# Designing a minibinder against the strand edge of RaiA

An exposed β-strand edge offers backbone hydrogen bonds, but a partner must also accommodate the side chains on either face. On the bacterial ribosome-associated translation inhibitor RaiA, one face carried arginines and a tyrosine, while the other placed isoleucines beside a helix bearing histidine and glutamates.

Target sequence: MQIYIRARHVEVTEVLHAQVERRLGFVLGRFGARIGRVVVRFSDTNGHRGGREKRCQIDVGLRPLGSVRSEDTDADLFVAVNGAAARVARAVARVLEREREKEGNHHARKAK

Starting binder, 87 residues: MSLEEFMDRAVERLPPREAEEALRAFARRHGIRERLAVIERREGEDGREYYVLYYDGERHEFRSWRDAHAFIREHDIDNYSVMYNYR

Predicted complex (target, then binder):
């Protein structure tokens, strides 16, 4: 798993750096070789209610092809990355399940 | 093409020094005033990690992310990429 961390107008502490690696390994590790590159983007967004919001976007490249992207926002970067990681892991699982359904439907279409 | 899209391509396709050069050229060409850095985490011969940071055509080495981050703050670097896929 290749990890790139991008930060724009946001401070990314050493603790957050370490947590990103651990968290992504934990939620994506079960997908094994299907995971290619992972890009984690941290940025500061305009607050909708006058507060500052932090954004974490995670883009996961899939092997042999495809990709998924998820994001979350929170005042706390740790909360944002944890939320985005959970969401992208569900998105990966959903894509892989749909691939399996297509394969099963392909075999079953001749049953009629 | 946006700065973010260009940055993605550059850091994925080029060595860190060349990626920073390309980003600097792109920023100059498009009037982008953000301060940009490209950073690579490497492993030394002693097995300890260190960070190589390219900024404004200069190469800097740091023994920890804490020190690299202090440099980032000191120079008001707005936008950067850290590569953890360790060549």
């Amino acid at each position: 798993m290749q990890i790139y961390i991008r930060a724009r107008h946001v401070e990314v502490t050493e603790v957050l750096h370490a947590q990103v690696e651990r968290r992504l390994g934990f939620v994506l590790g079960r997908f094994g070789a299907r995971i290619g590159r992972v890009v984690v983007r941290f940025s500061d967004t305009n607050g909708h209610r006058g507060g500052r919001e932090k954004r974490c976007q995670i883009d996961v490249g899939l092997r042999p092809l495809g990709s998924v992207r998820s994001e979350d926002t929170d005042a706390d970067l740790f909360v944002a990355v944890n939320g985005a990681a959970a969401r992208v892991a569900r998105a990966v699982a959903r894509v892989l399940e749909r691939e399996r359904e297509k394969e099963g439907n392909h075999h079953a279409r001749k049953a009629k | 093409m946006s700065l973010e899209e260009f940055m993605d391509r550059a850091v994925e396709r080029l060595p860190p020094r060349e990626a920073e050069e390309a980003l600097r050229a792109f920023a100059r060409r498009h009037g982008i005033r953000e301060r940009l850095a490209v950073i690579e985490r490497r492993e030394g011969e002693d097995g300890r990690e260190y960070y190589v940071l390219y900024y404004d055509g200069e190469r800097h080495e740091f023994r920890s992310w804490r020190d690299a981050h202090a440099f980032i703050r000191e120079h008001d670097i707005d936008n950067y990429s850290v590569m953890y896929n360790y060549r």

The structures and all changes in binding were predictions, not measurements. Each step mutated the incumbent, the best design up to that point. Residues belong to the binder unless identified as the target's.

## The paired strand and its neighbors

Step 1 made M7L+N85D. M7, in the first helix, rested against target R6, and N85, in the strand that paired with RaiA, against target Q2. Predicted binding was weaker, and the starting design stayed. L7 still met target R6, but D85 only grazed target M1 and Q2. Either mutation could have been responsible.

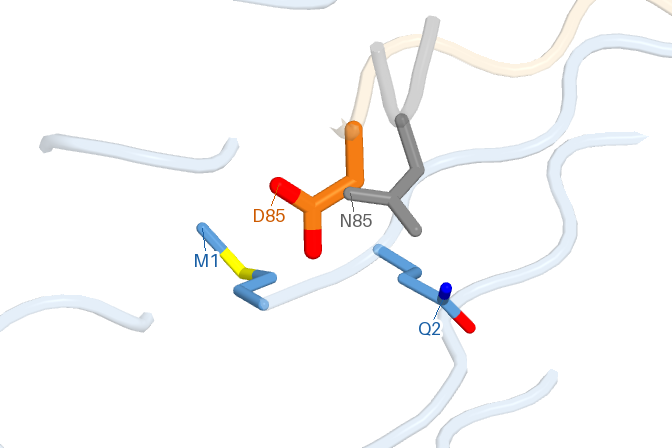
N85D near target M1 and Q2, with the old side chain gray, the new one orange and target residues blue. Only one of the repeated predictions is pictured each time, with dashes for its possible hydrogen bonds; some don't hold up in repeat predictions, and the text doesn't count them.

Step 2 combined M7Q+Y84T. M7 lay on target R6, while Y84 touched target I3, I5, H17 and E21 and hydrogen-bonded to that histidine. The calculation disfavored the pair. T84 preserved backbone pairing with target I3 but lost the ring's packing, and Q7 scarcely reached target R6. Reduced packing at either site was a plausible cause.

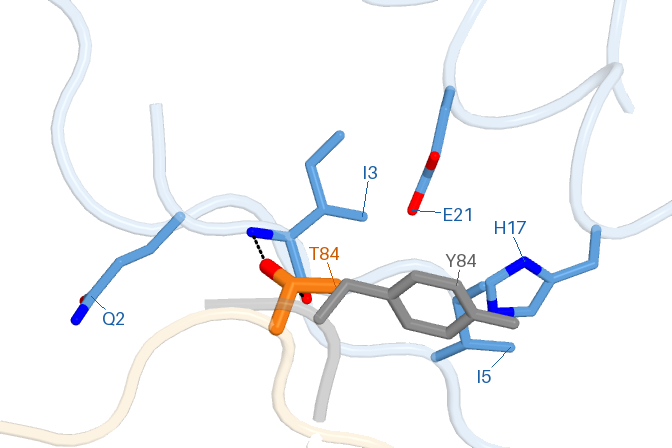
Y84T beside target Q2, I3, I5, H17 and E21.

Step 3 introduced N79I+V82I. N79 leaned on target R8, and V82 paired through its backbone with target I5. The variant was predicted to bind more tightly and became the incumbent. Both contacts persisted, I82 added packing against target I5, and E12 gained a salt bridge to target R6. The extra carbon at position 82 may have buried more hydrophobic surface.

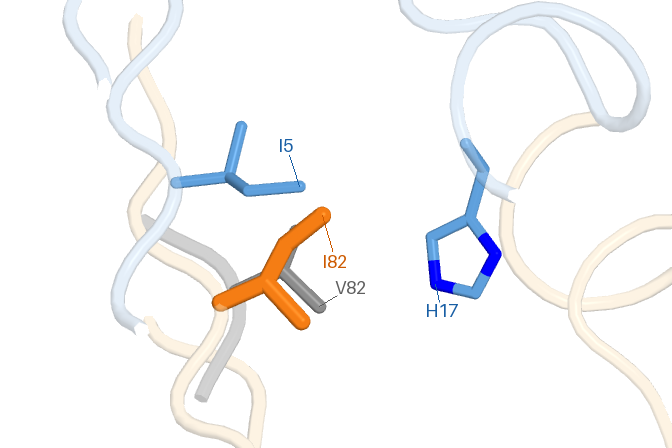
V82I beside target I5 and H17.

Step 4 tried E34Y+S81Y. The loop residue E34 formed a salt bridge with target R8 and a hydrogen bond with target H9, while S81 hydrogen-bonded to target R6. The change was computed to be unfavorable. Y34 hydrogen-bonded to target R8 and Y81 lay against target R6, but these contacts apparently did not make up for the original polar ones.

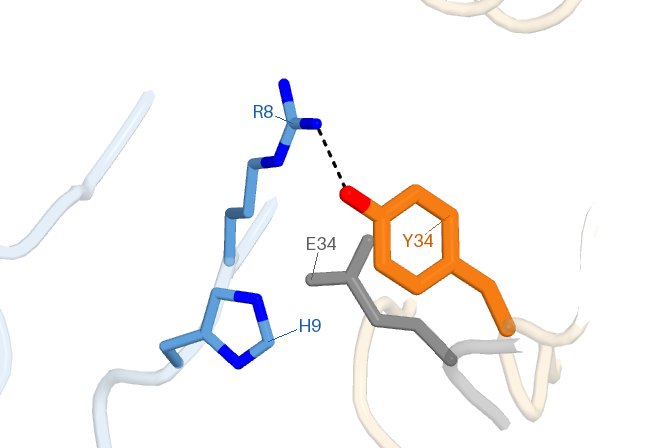
E34Y beside target R8 and H9.

Step 5 was the reversion I79N, at a residue touching target R8. Predicted binding was about the same, and the incumbent kept I79. Asparagine also contacted that arginine. Since this variant differed from the start only by V82I, the gain in step 3 probably came from position 82.

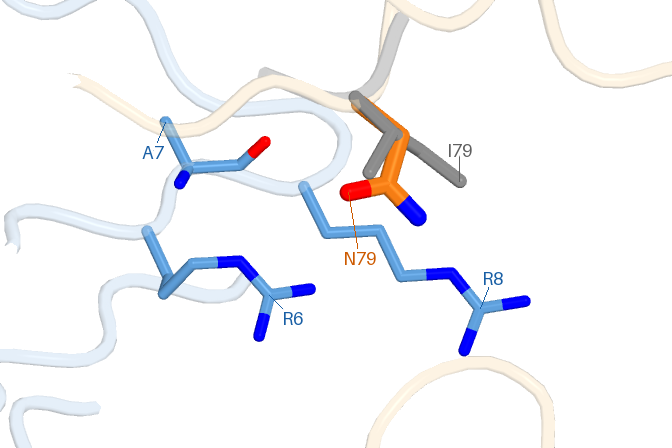
I79N beside target R6, A7 and R8.

## The helical flank and the arginine-rich face

Step 6 made Y51L+W65Q. Both aromatics touched target H17, and W65, in the third helix, also contacted target V12 and E14 and hydrogen-bonded to the valine's backbone. By the model, the variant was far less likely to bind. L51 had no lasting contact, while Q65 hydrogen-bonded to target H17 and the backbone of target E14. The new bonds seemingly could not replace aromatic cover around the histidine.

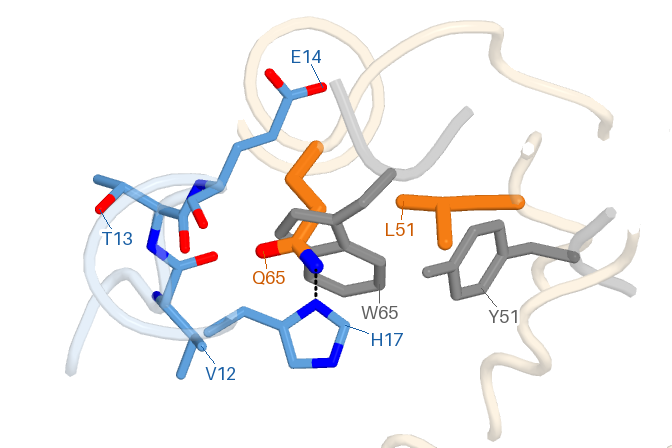
Y51L+W65Q beside target V12, T13, E14 and H17.

Step 7 paired I82V+M83S. I82 pressed against target I5, and M83 spanned target Q2 and Y4. The calculation found little difference, and the incumbent stayed. V82 kept only backbone pairing, and S83 still met target Y4. The contacts did not explain why undoing V82I cost so little here.

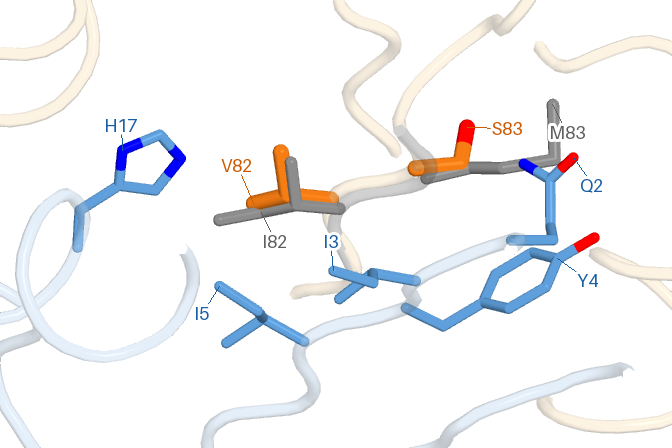
I82V+M83S beside target Q2, I3, Y4, I5 and H17.

Step 8 introduced D8E+M83V. D8 formed salt bridges with target R6 and R41, and M83 lay across target Q2 and Y4. Predicted binding was much weaker. E8 still touched target R6 but bridged only to target R41, and V83 lost target Q2. The shorter acid may have fitted better between the arginines, although the valine could also have contributed.

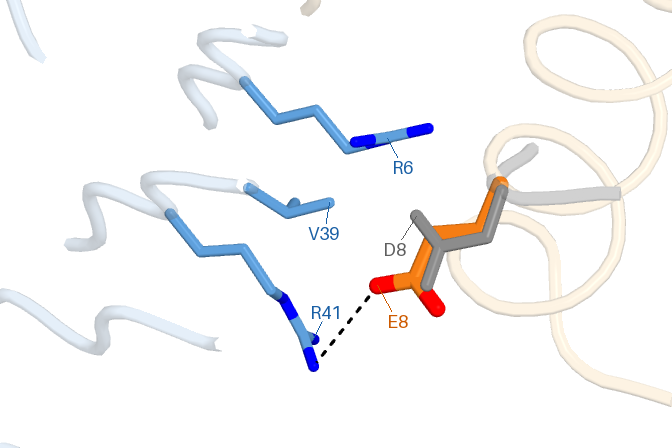
D8E beside target R6, V39 and R41.

Step 9 tested R41K+S81K. The binder's R41 formed a salt bridge with target E21, and S81 hydrogen-bonded to target R6. The pair was strongly disfavored by the calculation. K41 retained its bridge, whereas K81 exchanged the hydrogen bond for contact with target Y4 and R6. A long, positive side chain beside arginine was a likely liability, though it was not tested alone.

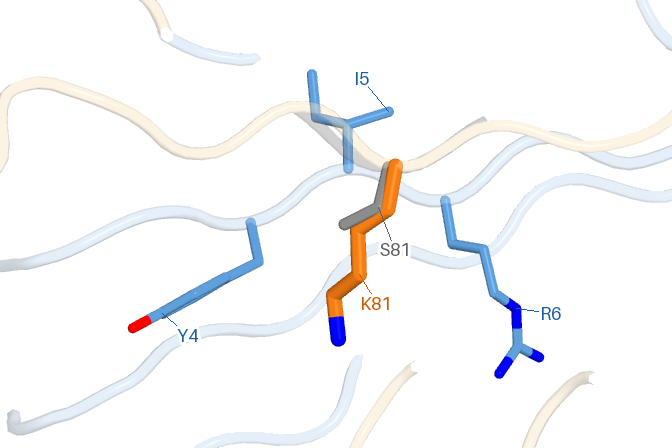
S81K beside target Y4, I5 and R6.

Step 10 made W65N+N85T. W65 contacted target V12, E14 and H17, while N85 only brushed target Q2. Predicted binding was essentially unchanged, and neither mutation was kept. N65 preserved the hydrogen bond to the backbone of target V12, and T85 had no persistent partner. That bond, or the retention of Y51, might explain the contrast with step 6.

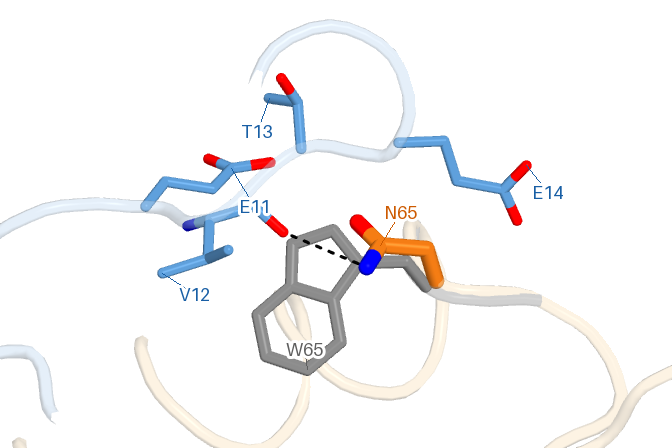
W65N near target E11, V12, T13 and E14, with the old binder laid onto the new pose.

## The center and ends of the paired strand

Step 11 combined I79Y+S81R, where I79 rested on target R8 and S81 bonded to target R6. The variant was far less likely to bind, by the model. It could not be placed reliably on the target, so its contacts were unknown. Crowding and charge repulsion among the arginines were possible causes.

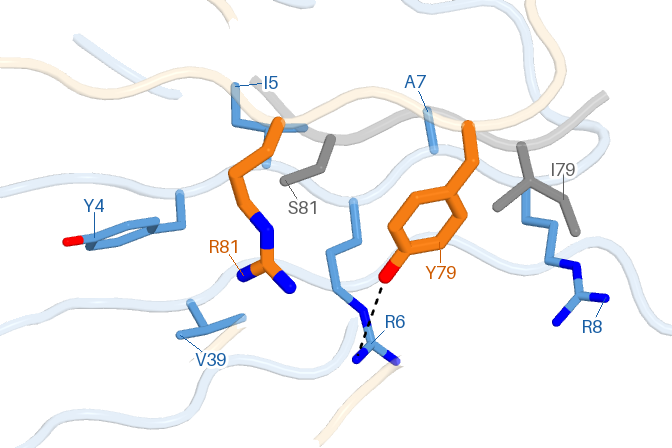
I79Y+S81R with target Y4, I5, R6, A7, R8 and V39.

Step 12 made the single mutation I82L, at a residue that both paired with and packed against target I5. Predicted binding was stronger, and the variant became the incumbent. L82 retained those interactions and also reached target H17. Leucine branches farther from the backbone than isoleucine, which probably let it span the target's strand and helix.

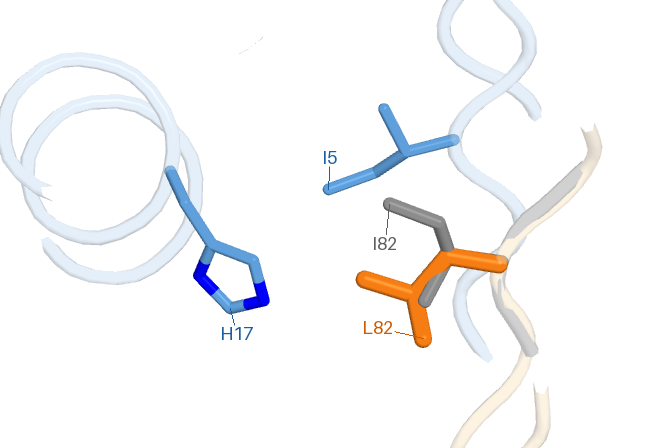
I82L beside target I5 and H17.

Step 13 tried E34Y+Y86R. E34 engaged target R8 and H9, and Y86 covered target M1, I3, E21 and G25. The design was predicted to bind much more weakly. Y34 again gave up the salt bridge, while R86 held target M1 and I3 but lost the helix, forming no bridge to target E21. Both losses may have mattered.

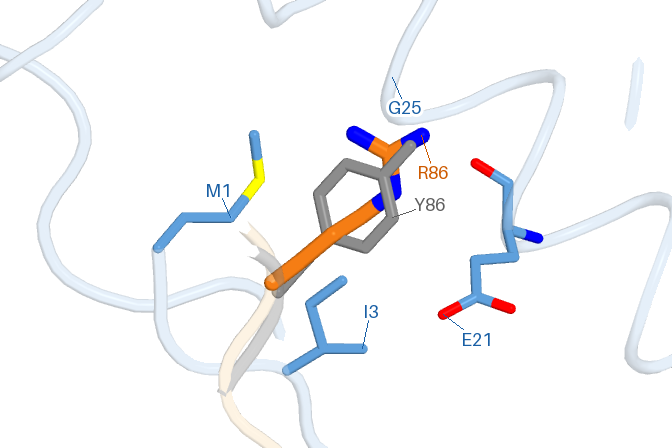
Y86R beside target M1, I3, E21 and G25.

Step 14 introduced M7F+I79N, at residues lying against target R6 and R8, respectively. The calculation favored the pair, and both were carried forward. F7 packed against target R6, N79 hydrogen-bonded to that arginine while still touching target R8, and E4 gained a salt bridge to target R6. An aromatic ring can interact well with arginine, and I79N alone had been neutral in step 5, but its new hydrogen bond left the credit uncertain.

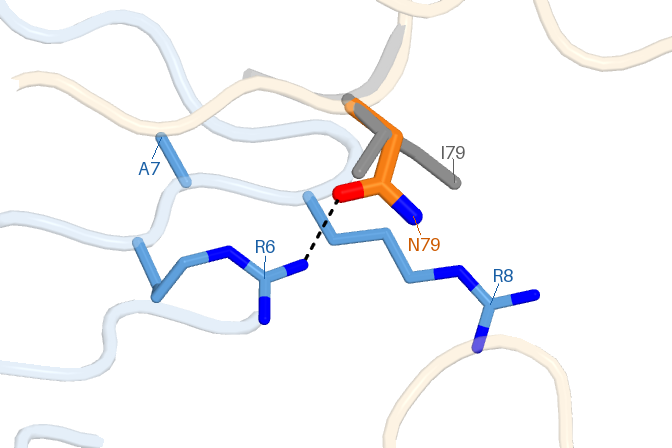
I79N among target R6, A7 and R8.

## The outer contacts and the surface around target Y4

Step 15 tested H69Q, in the third helix, where histidine touched target loop residues E11 and T13. Predicted binding hardly moved, and H69 stayed. Q69 contacted only target E11, suggesting that the contact with the threonine contributed little.

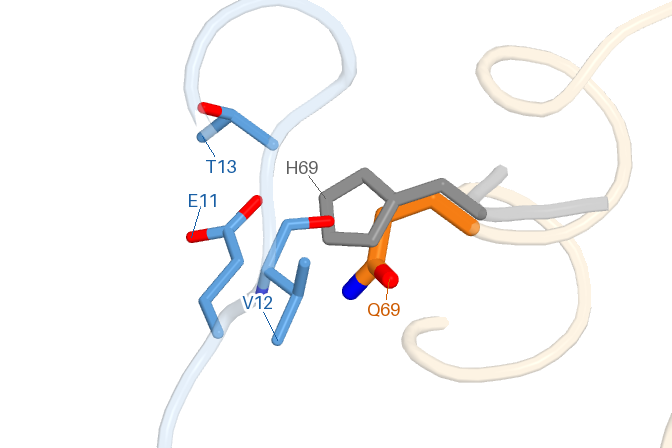
H69Q beside target E11, V12 and T13.

Step 16 made V11F+M83I. Both original residues met target Y4, and M83 also reached target Q2. The change was computed to be highly unfavorable. F11 and I83 still touched the tyrosine, but position 83 lost the glutamine, and E4 lost its salt bridge to target R8. Added bulk at position 11 or β-branching at 83 may have disturbed the fit.

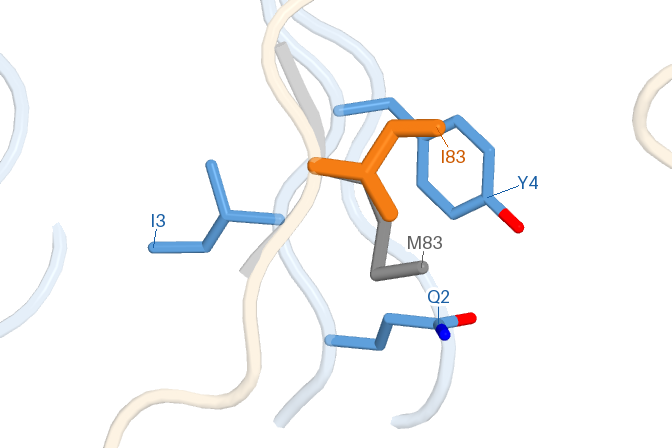
M83I beside target Q2, I3 and Y4.

Step 17 combined S81Y+L82V. In this incumbent, S81 only skimmed target Y4, I5 and R6, while L82 lay against target I5 and H17. Predicted binding was far weaker. Y81 contacted target Y4 and R6 and hydrogen-bonded to target R37, but V82 kept only backbone pairing, and Y80 lost a backbone hydrogen bond to target R6. The ring's added contacts apparently did not offset these losses.

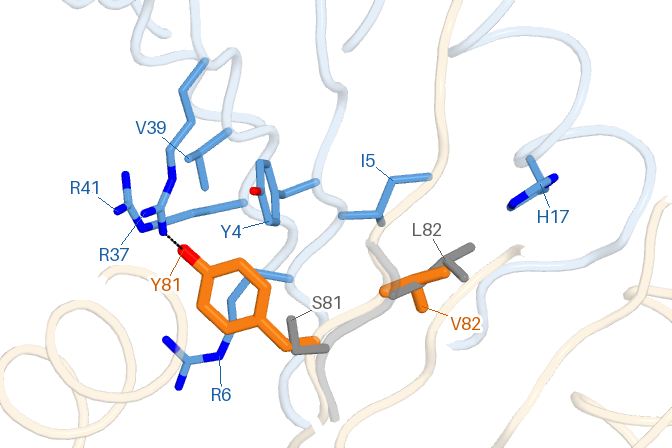
S81Y+L82V among target Y4, I5, R6, H17, R37, V39 and R41.

Step 18 reversed a charge with E12R, at a glutamate that formed a salt bridge with target R37. By the model, the variant was about as likely to bind, and E12 was retained. R12 still touched target R37, despite lying near the like charges of target R37 and R41. Exposure to solvent may have softened both attraction and repulsion.

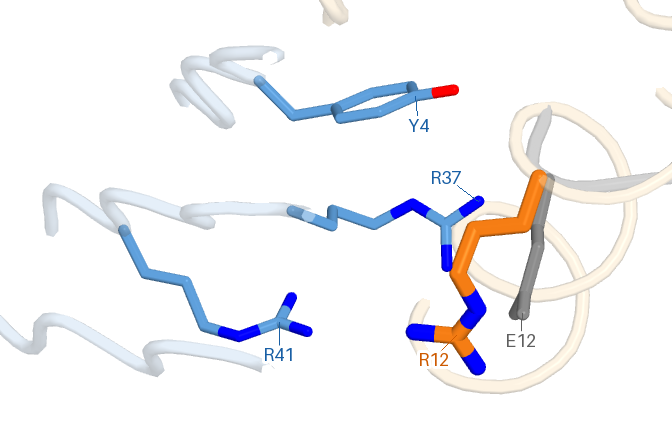
E12R beside target Y4, R37 and R41.

Step 19 introduced Y51P+Y86W. Y51 hydrogen-bonded to target H17, and Y86 paired with the backbone of target M1 while covering target M1, I3, E21 and G25. The calculation strongly disfavored the variant. P51 made no stable contact, and W86 lost both the backbone pairing and target E21. Proline may have distorted its strand, and the larger ring may have fitted poorly, but their effects were not separated.

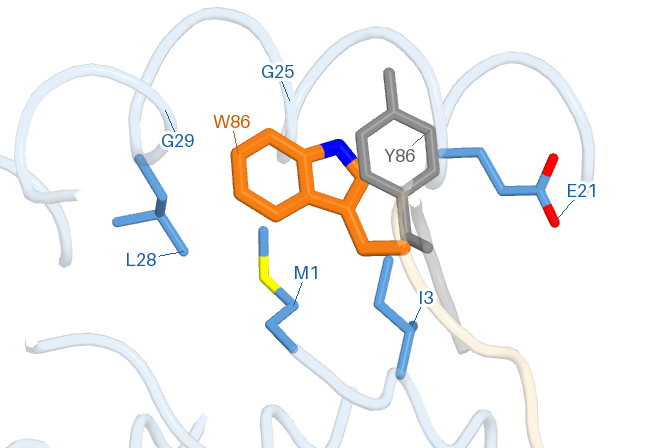
Y86W beside target M1, I3, E21, G25, L28 and G29.

## The whole interface

The best design was the incumbent from step 14, which was predicted to bind much more tightly than the start. Because position 79 had returned to asparagine, its net change was M7F+V82L.

Final sequence: MSLEEFFDRAVERLPPREAEEALRAFARRHGIRERLAVIERREGEDGREYYVLYYDGERHEFRSWRDAHAFIREHDIDNYSLMYNYR

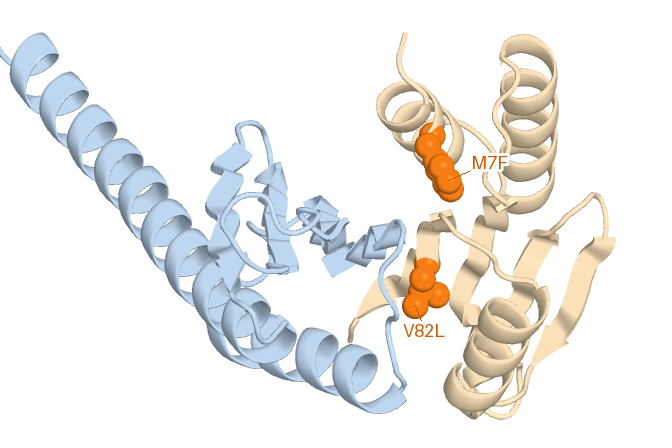
The final complex, with the target pale blue, the binder pale orange and side chains that differ from the start as orange spheres.

The predictions favored a binder whose residues 78 to 86 paired along the target's edge, from target H9 to M1. On the face toward the target's helix, they preferred leucine at 82, reaching target I5 and H17. Tyrosines at 51, 84 and 86 covered the same flank, although their replacements were tested only alongside other mutations.

On the arginine-rich face, the favored arrangement combined an aromatic F7 and a polar N79 at target R6 with the acids E4, D8 and E34, which bridged to the cluster of target R6, R8 and R41. It also kept a small serine at 81 and a compact valine at 11.

Variants with a bulky or positive residue at 81, a β-branched residue at 83 or tyrosine at 34 were consistently disfavored, always as double mutants. The calculations tolerated arginine at 12, glutamine at 69 and an asparagine at 65 that preserved the hydrogen bond to the target's backbone. Overall, they favored intact strand pairing, close hydrophobic packing on one face and well-placed acids on the other.